Interviewer: The target is the flagellar protein FlgN from Bacillaceae: MSAGNLIELLSEMDRLHGRLLALGEKKTDIIKKNEIDKLNQLLKDEQKYAAAARTLEMKRQQASAQITGKWGASLADCIESVPEAEREPLRQWQQVLMEKLERLKELNELNQQLLRQSLQFINMSMSTVQPSPVQATYTHPARSEETLPKRSMFDSQA

The starting binder is: NNFSPAERREIALLATAYKQQKILEIEINMRKRELQLPSEGPAKQAEEDNAEIAELERQIAAVQ

Predicted complex (target, then binder):
Amino acid sequence: MSAGNLIELLSEMDRLHGRLLALGEKKTDIIKKNEIDKLNQLLKDEQKYAAAARTLEMKRQQASAQITGKWGASLADCIESVPEAEREPLRQWQQVLMEKLERLKELNELNQQLLRQSLQFINMSMSTVQPSPVQATYTHPARSEETLPKRSMFDSQA
Amino acid sequence: NNFSPAERREIALLATAYKQQKILEIEINMRKRELQLPSEGPAKQAEEDNAEIAELERQIAAVQ
Repeated sequence: MSAGNLIELLSEMDRLHGRLLALGEKKTDIIKKNEIDKLNQLLKDEQKYAAAARTLEMKRQQASAQITGKWGASLADCIESVPEAEREPLRQWQQVLMEKLERLKELNELNQQLLRQSLQFINMSMSTVQPSPVQATYTHPARSEETLPKRSMFDSQA
Repeated sequence: NNFSPAERREIALLATAYKQQKILEIEINMRKRELQLPSEGPAKQAEEDNAEIAELERQIAAVQ
């Protein structure tokens, strides 16, 4: 099949990456609130959508190769290979998907940073020596007692 | 050695989440390249990306 099949795959990819984006937005809130049970469930849901996205990408690559006759052809290559009448819908999907992937990349970078900070906080709290009160992710020195709930606390303010 | 069982589960889950974020990052970048002209990193970049994904997946599976 030609451009019609490719367009259908691109629309499915767009919907699936939209679901990944929504999960990423929920992940930000879950990480900030340290809701570990919700994080576990979210990671399972994310793995399902990520696996489905890999399958769609493989199908998109196959469709692109059939259209261009070239293994590894990009969507841009497909656009150059199809009749002129079919190019504009493909350019529109290229732009839509690129914008969504950029949004997802930015959100993913934020979530990576938040997770790294959470792990660093736990690692610093694991040292048996009470460090000086300048840990960037632990507390602000002026607010340390009010921002450290007892349930997540170590013995420093019990 | 100072972790409760609950704290150990939390650490393992956060580490798994971090590795999943890394896999997503690699795949997002691969898909961006596949939507445009081939990247400046040809087969070597794809090999490196796939090797990194495989290693992260092994690490995630070892925890579960």

Designer: Every structure and binding effect here is a computed prediction, not a measurement.

Interviewer: In the binder's second helix, E57 forms a salt bridge with target R54, while the terminal Q64 grazes target Q47. Is E57L+Q64M harmful or helpful to the complex?

Designer: Neither; it is predicted to be roughly neutral, so the starting design remains the incumbent. L57 only brushes target R54, M64 has no lasting contact, and binder Q21 gains packing against target N108. The salt bridge looks dispensable, though paired changes could mask each other.

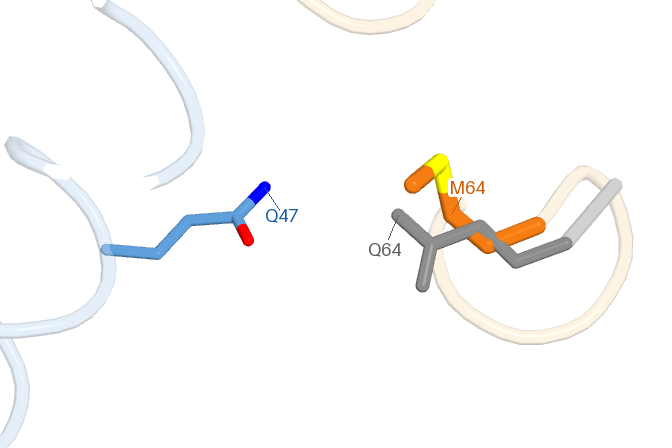
Q64M is shown near target Q47, with the old side chain gray, the new one orange and target residues blue. Only one of the repeated predictions is pictured each time, with dashes for its possible hydrogen bonds; the discussion ignores those that don't recur across predictions.

Interviewer: Binder K19, in the first helix, has no steady partner on the target. Tell me whether K19L affects binding.

Designer: It seems to: predicted binding improves, and this variant becomes the incumbent. L19 has no steady partner either, and binder E57 loses its salt bridge to target R54, so the contacts don't explain the gain. Leucine may help stabilize the binder's own helix.

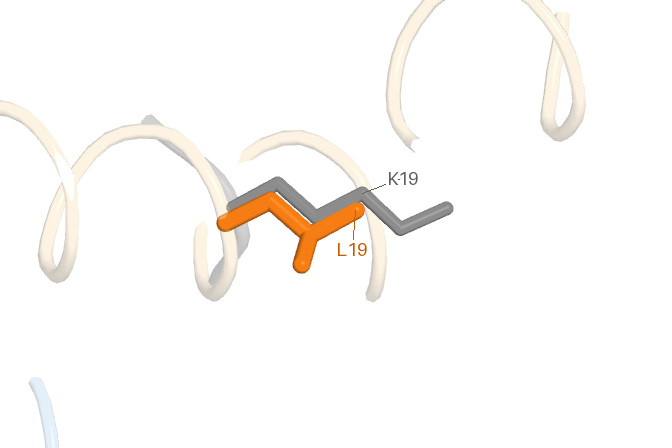
K19L is shown with no target residue close enough to draw.

Interviewer: In the same helix, Q21 hydrogen-bonds to target K27 and N108 and packs against them and Q112. Binder R31 hydrogen-bonds to target H17 and lies against H17, A53, E57 and L101. With Q21A+R31L, would the binder hold on more firmly?

Designer: Yes, more firmly in the prediction, and both changes join the incumbent. The pose shifts. A21 packs against target Q112 and keeps backbone hydrogen bonds to N108 and Q112, while L31 meets target M13, E57 and L101. Binder Q20 gains packing on target L43 and a hydrogen bond to its backbone, and binder L24 reaches target N108.

Leucine plausibly suits the nonpolar patch at target M13 and L101, and a small alanine may let the helix settle better. Neither change appears alone, so neither can take the credit.

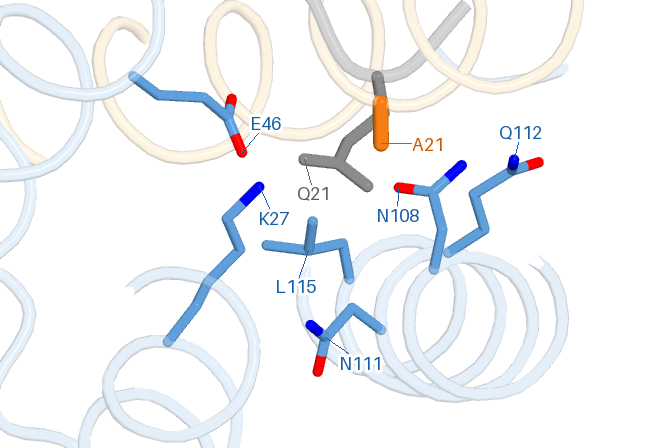
Q21A is shown with target K27, E46, N108, N111, Q112 and L115.

Interviewer: Binder Q59, in the second helix, makes no lasting target contact. Say whether Q59H raises binding.

Designer: It doesn't; predicted binding is flat, and the incumbent stays. Histidine also finds no regular partner, which probably explains the indifference.

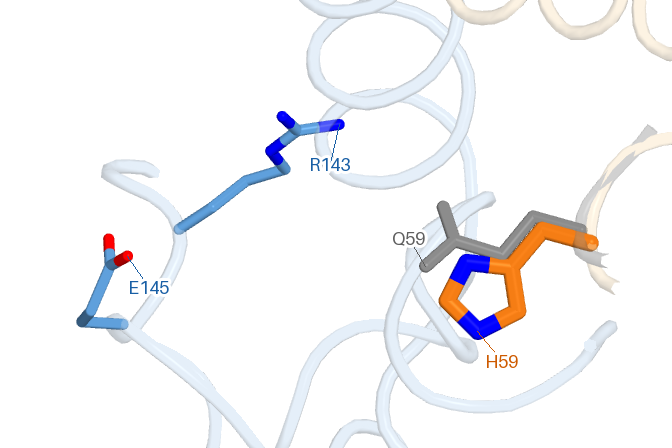
Q59H is shown with target R143 and E145.

Interviewer: Binder L13, in the first helix, rests against target I36 and N40. Is L13V harmful or helpful?

Designer: Neither, by the prediction, so leucine stays. In a shifted pose, valine touches target I36, L39 and N40. Binder R9 gains a salt bridge to target D37, and binder E10 gains a hydrogen bond to target N34 and packing on I122. However, binder Q20 loses its hold on target Q47, so gains and losses may cancel.

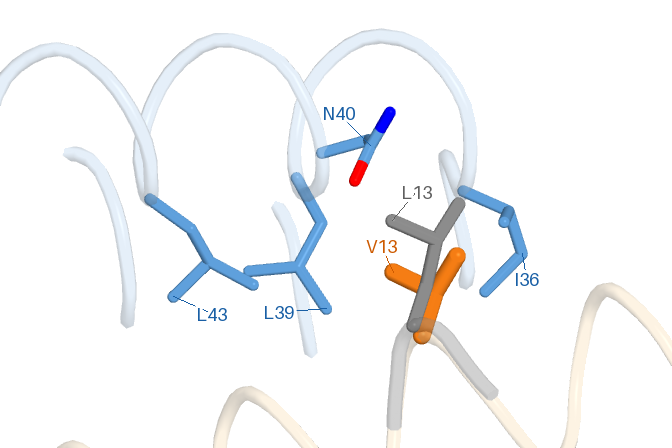
L13V is shown with target I36, L39, N40 and L43.

Interviewer: At the binder's tip, N1 skims target M126, V129, Q130 and V134. Tell me whether N1D affects binding.

Designer: It doesn't appear to in the model, and the incumbent stands. Aspartate just brushes target V129. Such glancing contacts probably contribute little, and the added negative charge forms no salt bridge.

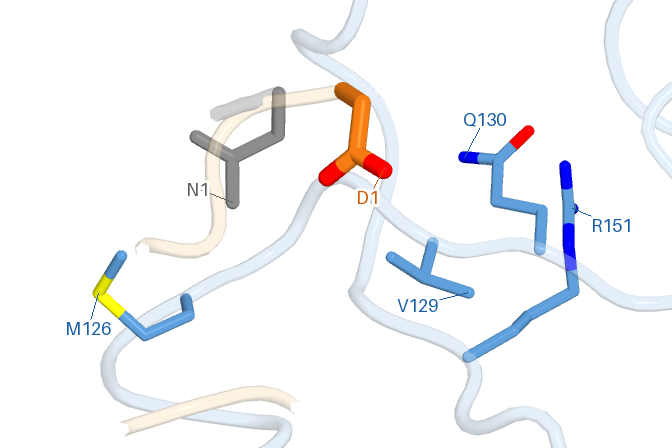
N1D is shown with target M126, V129, Q130 and R151.

Interviewer: Binder R58 sits in the second helix without a stable target contact. Would R58K give a firmer hold?

Designer: No, the expected hold is about as firm as before, so arginine stays. Lysine keeps the positive charge and likewise doesn't engage the target. The pose moves and the backbones of binder L35 and target A76 form a hydrogen bond, without evident benefit.

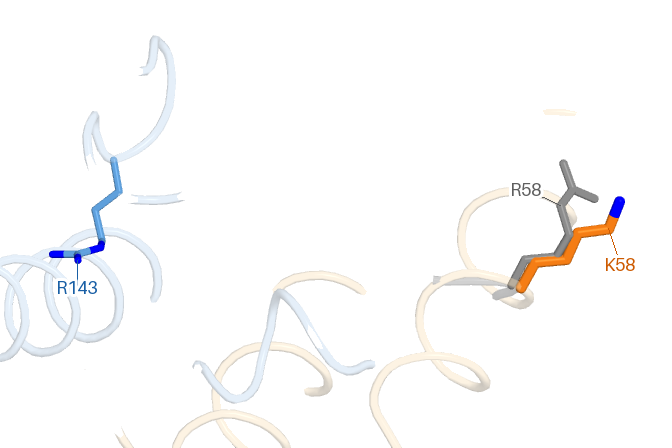
R58K is shown with target R143.

Interviewer: Back at binder Q59, which lacks a steady target partner, say whether Q59E raises binding.

Designer: It doesn't; computed binding is level, and the incumbent is unchanged. Glutamate makes no lasting contact either. With glutamine, histidine and glutamate faring alike, this position seems to matter little to the interface.

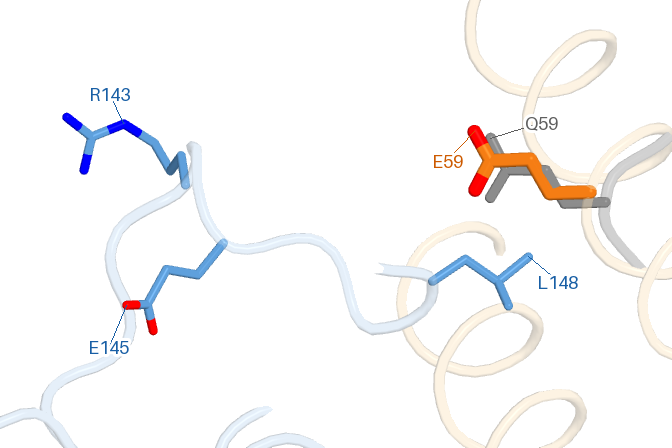
Q59E is shown with target R143, E145 and L148.

Interviewer: Binder E10, early in the first helix, leans on target I36. Does E10I harm or help the complex?

Designer: Neither; the prediction is roughly neutral, and E10 stays. Isoleucine still meets target I36, but the pose shifts, separating binder L14 from target I36 and binder S39 from target A73. A better hydrophobic match locally may be offset by those losses.

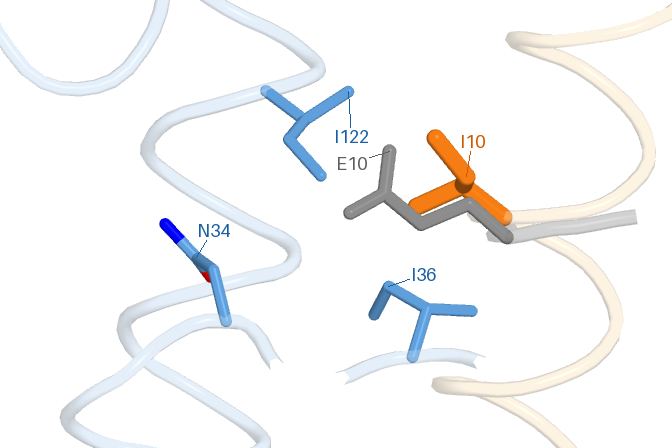
E10I is shown with target N34, I36 and I122.

Interviewer: Return to binder L13, against target I36 and N40. Tell me whether L13S affects binding.

Designer: It isn't predicted to, so leucine remains. Serine trades that packing for a hydrogen bond to target N40. As with valine, binder R9 pairs with target D37, and binder E10 picks up target N34 and I122. These contacts may compensate for the smaller side chain, suggesting that hydrophobic bulk is optional here.

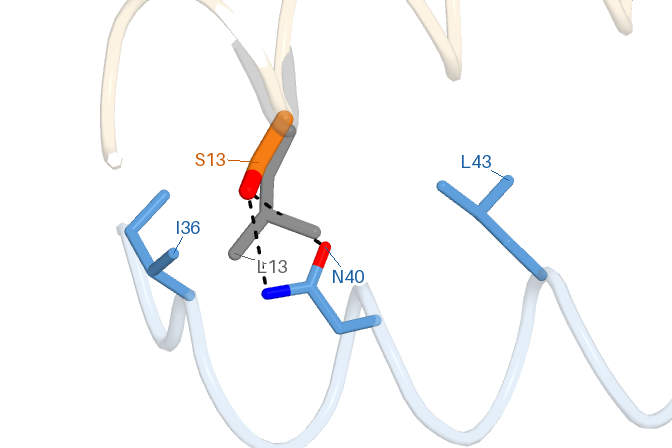
L13S is shown with target I36, N40 and L43.

Interviewer: The incumbent's L31, in the first helix, sits against target M13, E57 and L101. With L31M, would the binder grip more firmly?

Designer: No, about as firmly in the model, and L31 is kept. Methionine touches the same residues. Binder E34 gains packing on target E57, while binder E27 loses packing on target R54. The patch seems to accept either of these similarly sized nonpolar side chains.

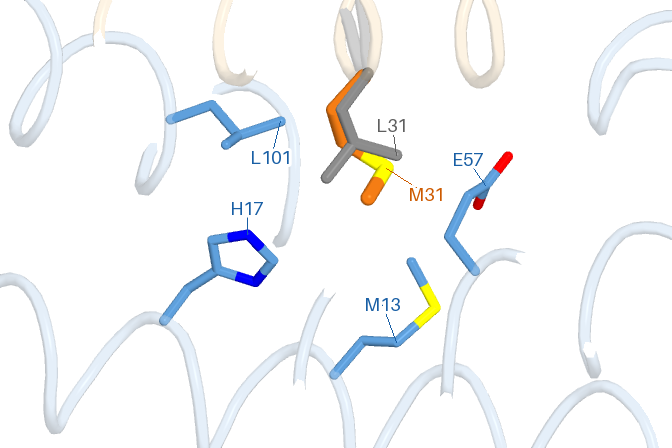
L31M is shown with target M13, H17, E57 and L101.

Interviewer: Binder N1 has only its light contacts with target M126, V129, Q130 and V134. Say whether N1M raises binding.

Designer: It doesn't; modelled binding is flat, and N1 stays. Methionine settles against target M126, but binder Y18 loses its hydrogen bond to target R116. That may be an even trade, or a chain end may be too mobile to make a useful anchor.

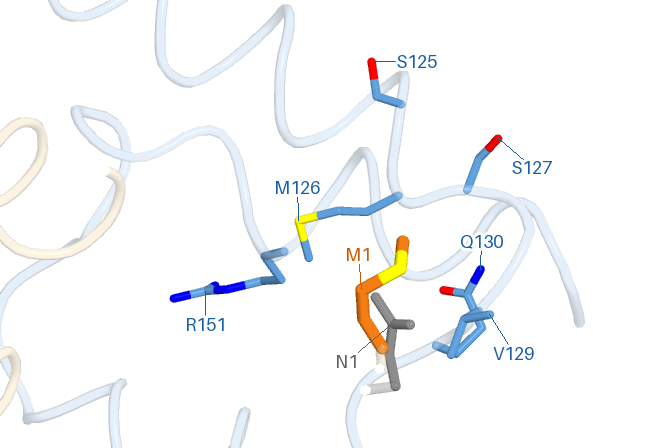
N1M is shown with target S125, M126, S127, V129, Q130 and R151.

Interviewer: Binder Q36 ends the first helix and touches target M98. Is Q36K harmful or helpful?

Designer: It is predicted to be neither, so the incumbent holds. Lysine also lies against target M98, probably because its carbon chain can do the same job as glutamine's. The pose shifts, and the backbone hydrogen bond between binder L35 and target A76 appears again.

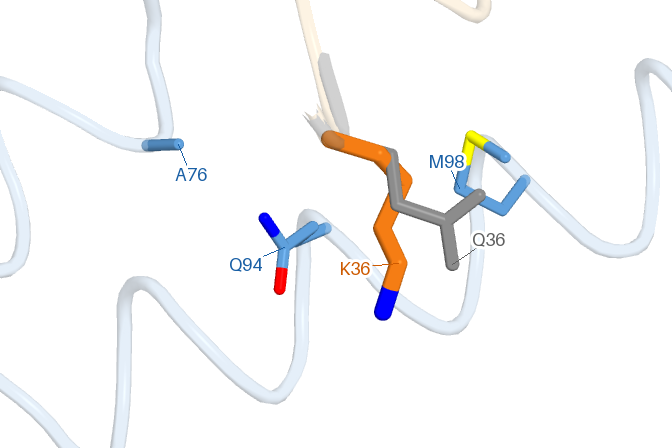
Q36K is shown with target A76, Q94 and M98.

Interviewer: Binder P38, in the loop between the helices, lightly touches target S74, A76 and D77. Tell me whether P38S affects binding.

Designer: It seems to: predicted binding weakens, so proline stays. Serine still grazes target S74 and D77, but no longer A76, and the pose shifts. So faint a contact hardly explains the drop. Proline's ring restricts the backbone, and it may hold this loop in a shape that fits the target.

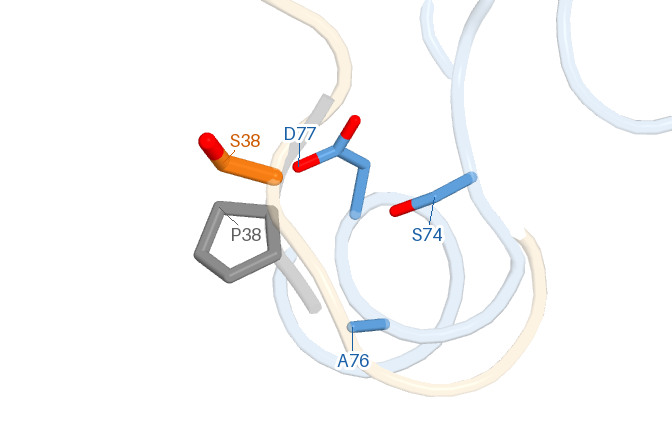
P38S is shown with target S74, A76 and D77.

Interviewer: Binder E55, in the second helix, has no persistent target contact. Would E55L make the hold firmer?

Designer: No, the computed hold is much the same, and E55 remains. Leucine doesn't engage the target either, so the added hydrophobic surface presumably goes unused.

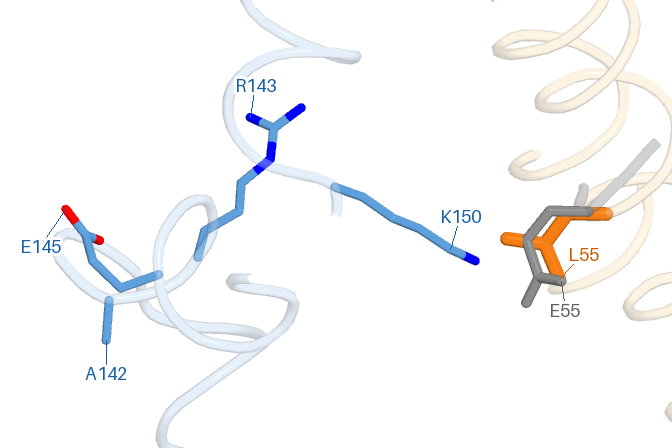
E55L is shown with target A142, R143, E145 and K150.

Interviewer: Binder P42, near the start of the second helix, has no regular target partner. Say whether P42L raises binding.

Designer: It does in the prediction, and this variant becomes the incumbent. Leucine only brushes target S74, but the pose shifts and binder R9 gains a salt bridge to target D37. Replacing proline may let the helix and adjoining loop sit differently. The benefit could be indirect, since the local contact alone explains little.

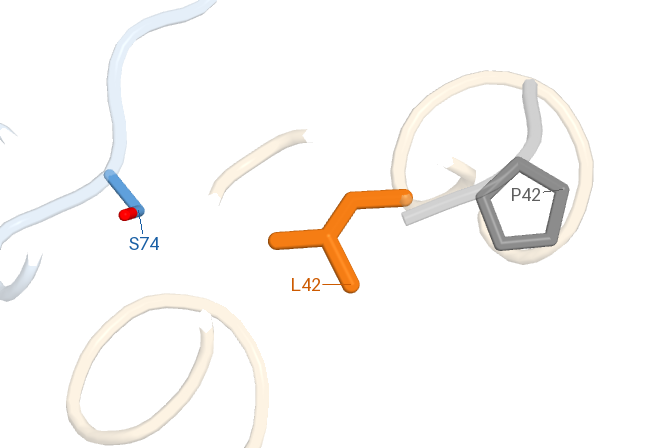
P42L is shown near target S74, with the old binder laid onto the new pose.

Interviewer: Binder E25, midway along the first helix, hydrogen-bonds to target Q112 and lies near the similarly charged target E109. Is E25H harmful or helpful?

Designer: Neither; it is modelled as roughly neutral, and E25 stays. Histidine packs against target E109 and removes the like-charge pairing, but gives up the bond to Q112. Those effects may balance.

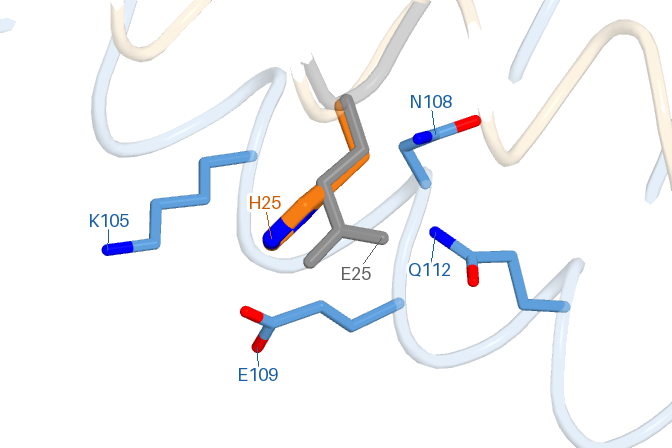
E25H is shown with target K105, N108, E109 and Q112.

Interviewer: Binder S39, in the connecting loop, hydrogen-bonds to target K70 and D77, rests on A73, and also bonds to D77 through its backbone. Tell me whether S39L affects binding.

Designer: It seems to: predicted binding weakens greatly, and the incumbent keeps serine. In a shifted pose, leucine lies against target G72 and retains the backbone bond to D77, but the side-chain hydrogen bonds are gone. A backbone bond gained between binder L35 and target A76 doesn't make up for it. Serine's small hydroxyl-bearing side chain probably pins the loop to a polar site that bulky leucine cannot satisfy.

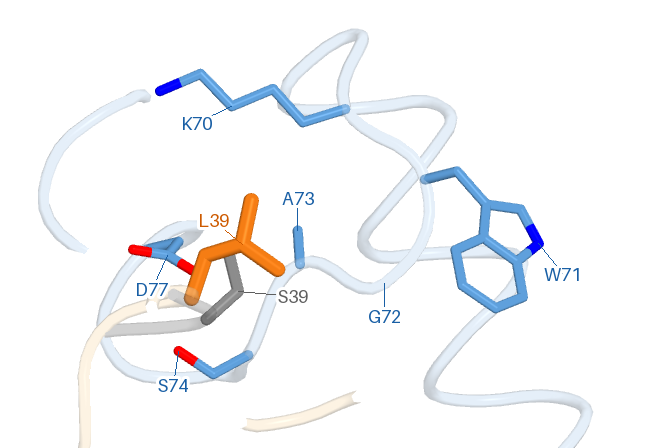
S39L is shown with target K70, W71, G72, A73, S74 and D77.

Interviewer: Which variant is best overall?

Designer: The one carrying K19L+Q21A+R31L+P42L, which is predicted to bind far better than the start, with a confidently modelled interface. Its sequence is: NNFSPAERREIALLATAYLQAKILEIEINMLKRELQLPSEGLAKQAEEDNAEIAELERQIAAVQ

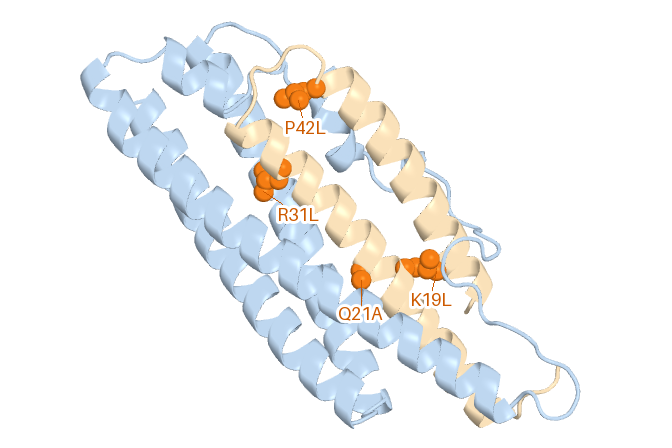
The whole final complex is shown with the target pale blue, the binder pale orange and the side chains that differ from the start as orange spheres.

Interviewer: What does this target want from a binder?

Designer: The predictions favor a long first helix with a largely nonpolar face. Binder I11, L14, A17 and Y18 cover target I36, L39, L43, L115, L119 and I122. Further along, binder I28, L31 and L35 meet target M13, L75, L97, M98, L101 and L104. Binder R9, E27, K32 and E34 add salt bridges to target D37, R54, E102 and R60, respectively, and binder Q20 hydrogen-bonds to target E46 and Q47. Most of these positions are never varied, so their importance is inferred from contacts.

Among the binder's changes, the predictions favor a small alanine at 21 together with leucine or methionine at 31, plus leucines at 19 and 42, whose benefits seem indirect. In the loop, they favor rigid P38 and small, polar S39, which bonds to target K70 and D77. They argue against loosening that loop and especially against replacing its serine with a bulky nonpolar residue, and they show little gain from the substitutions at the chain ends or late in the second helix.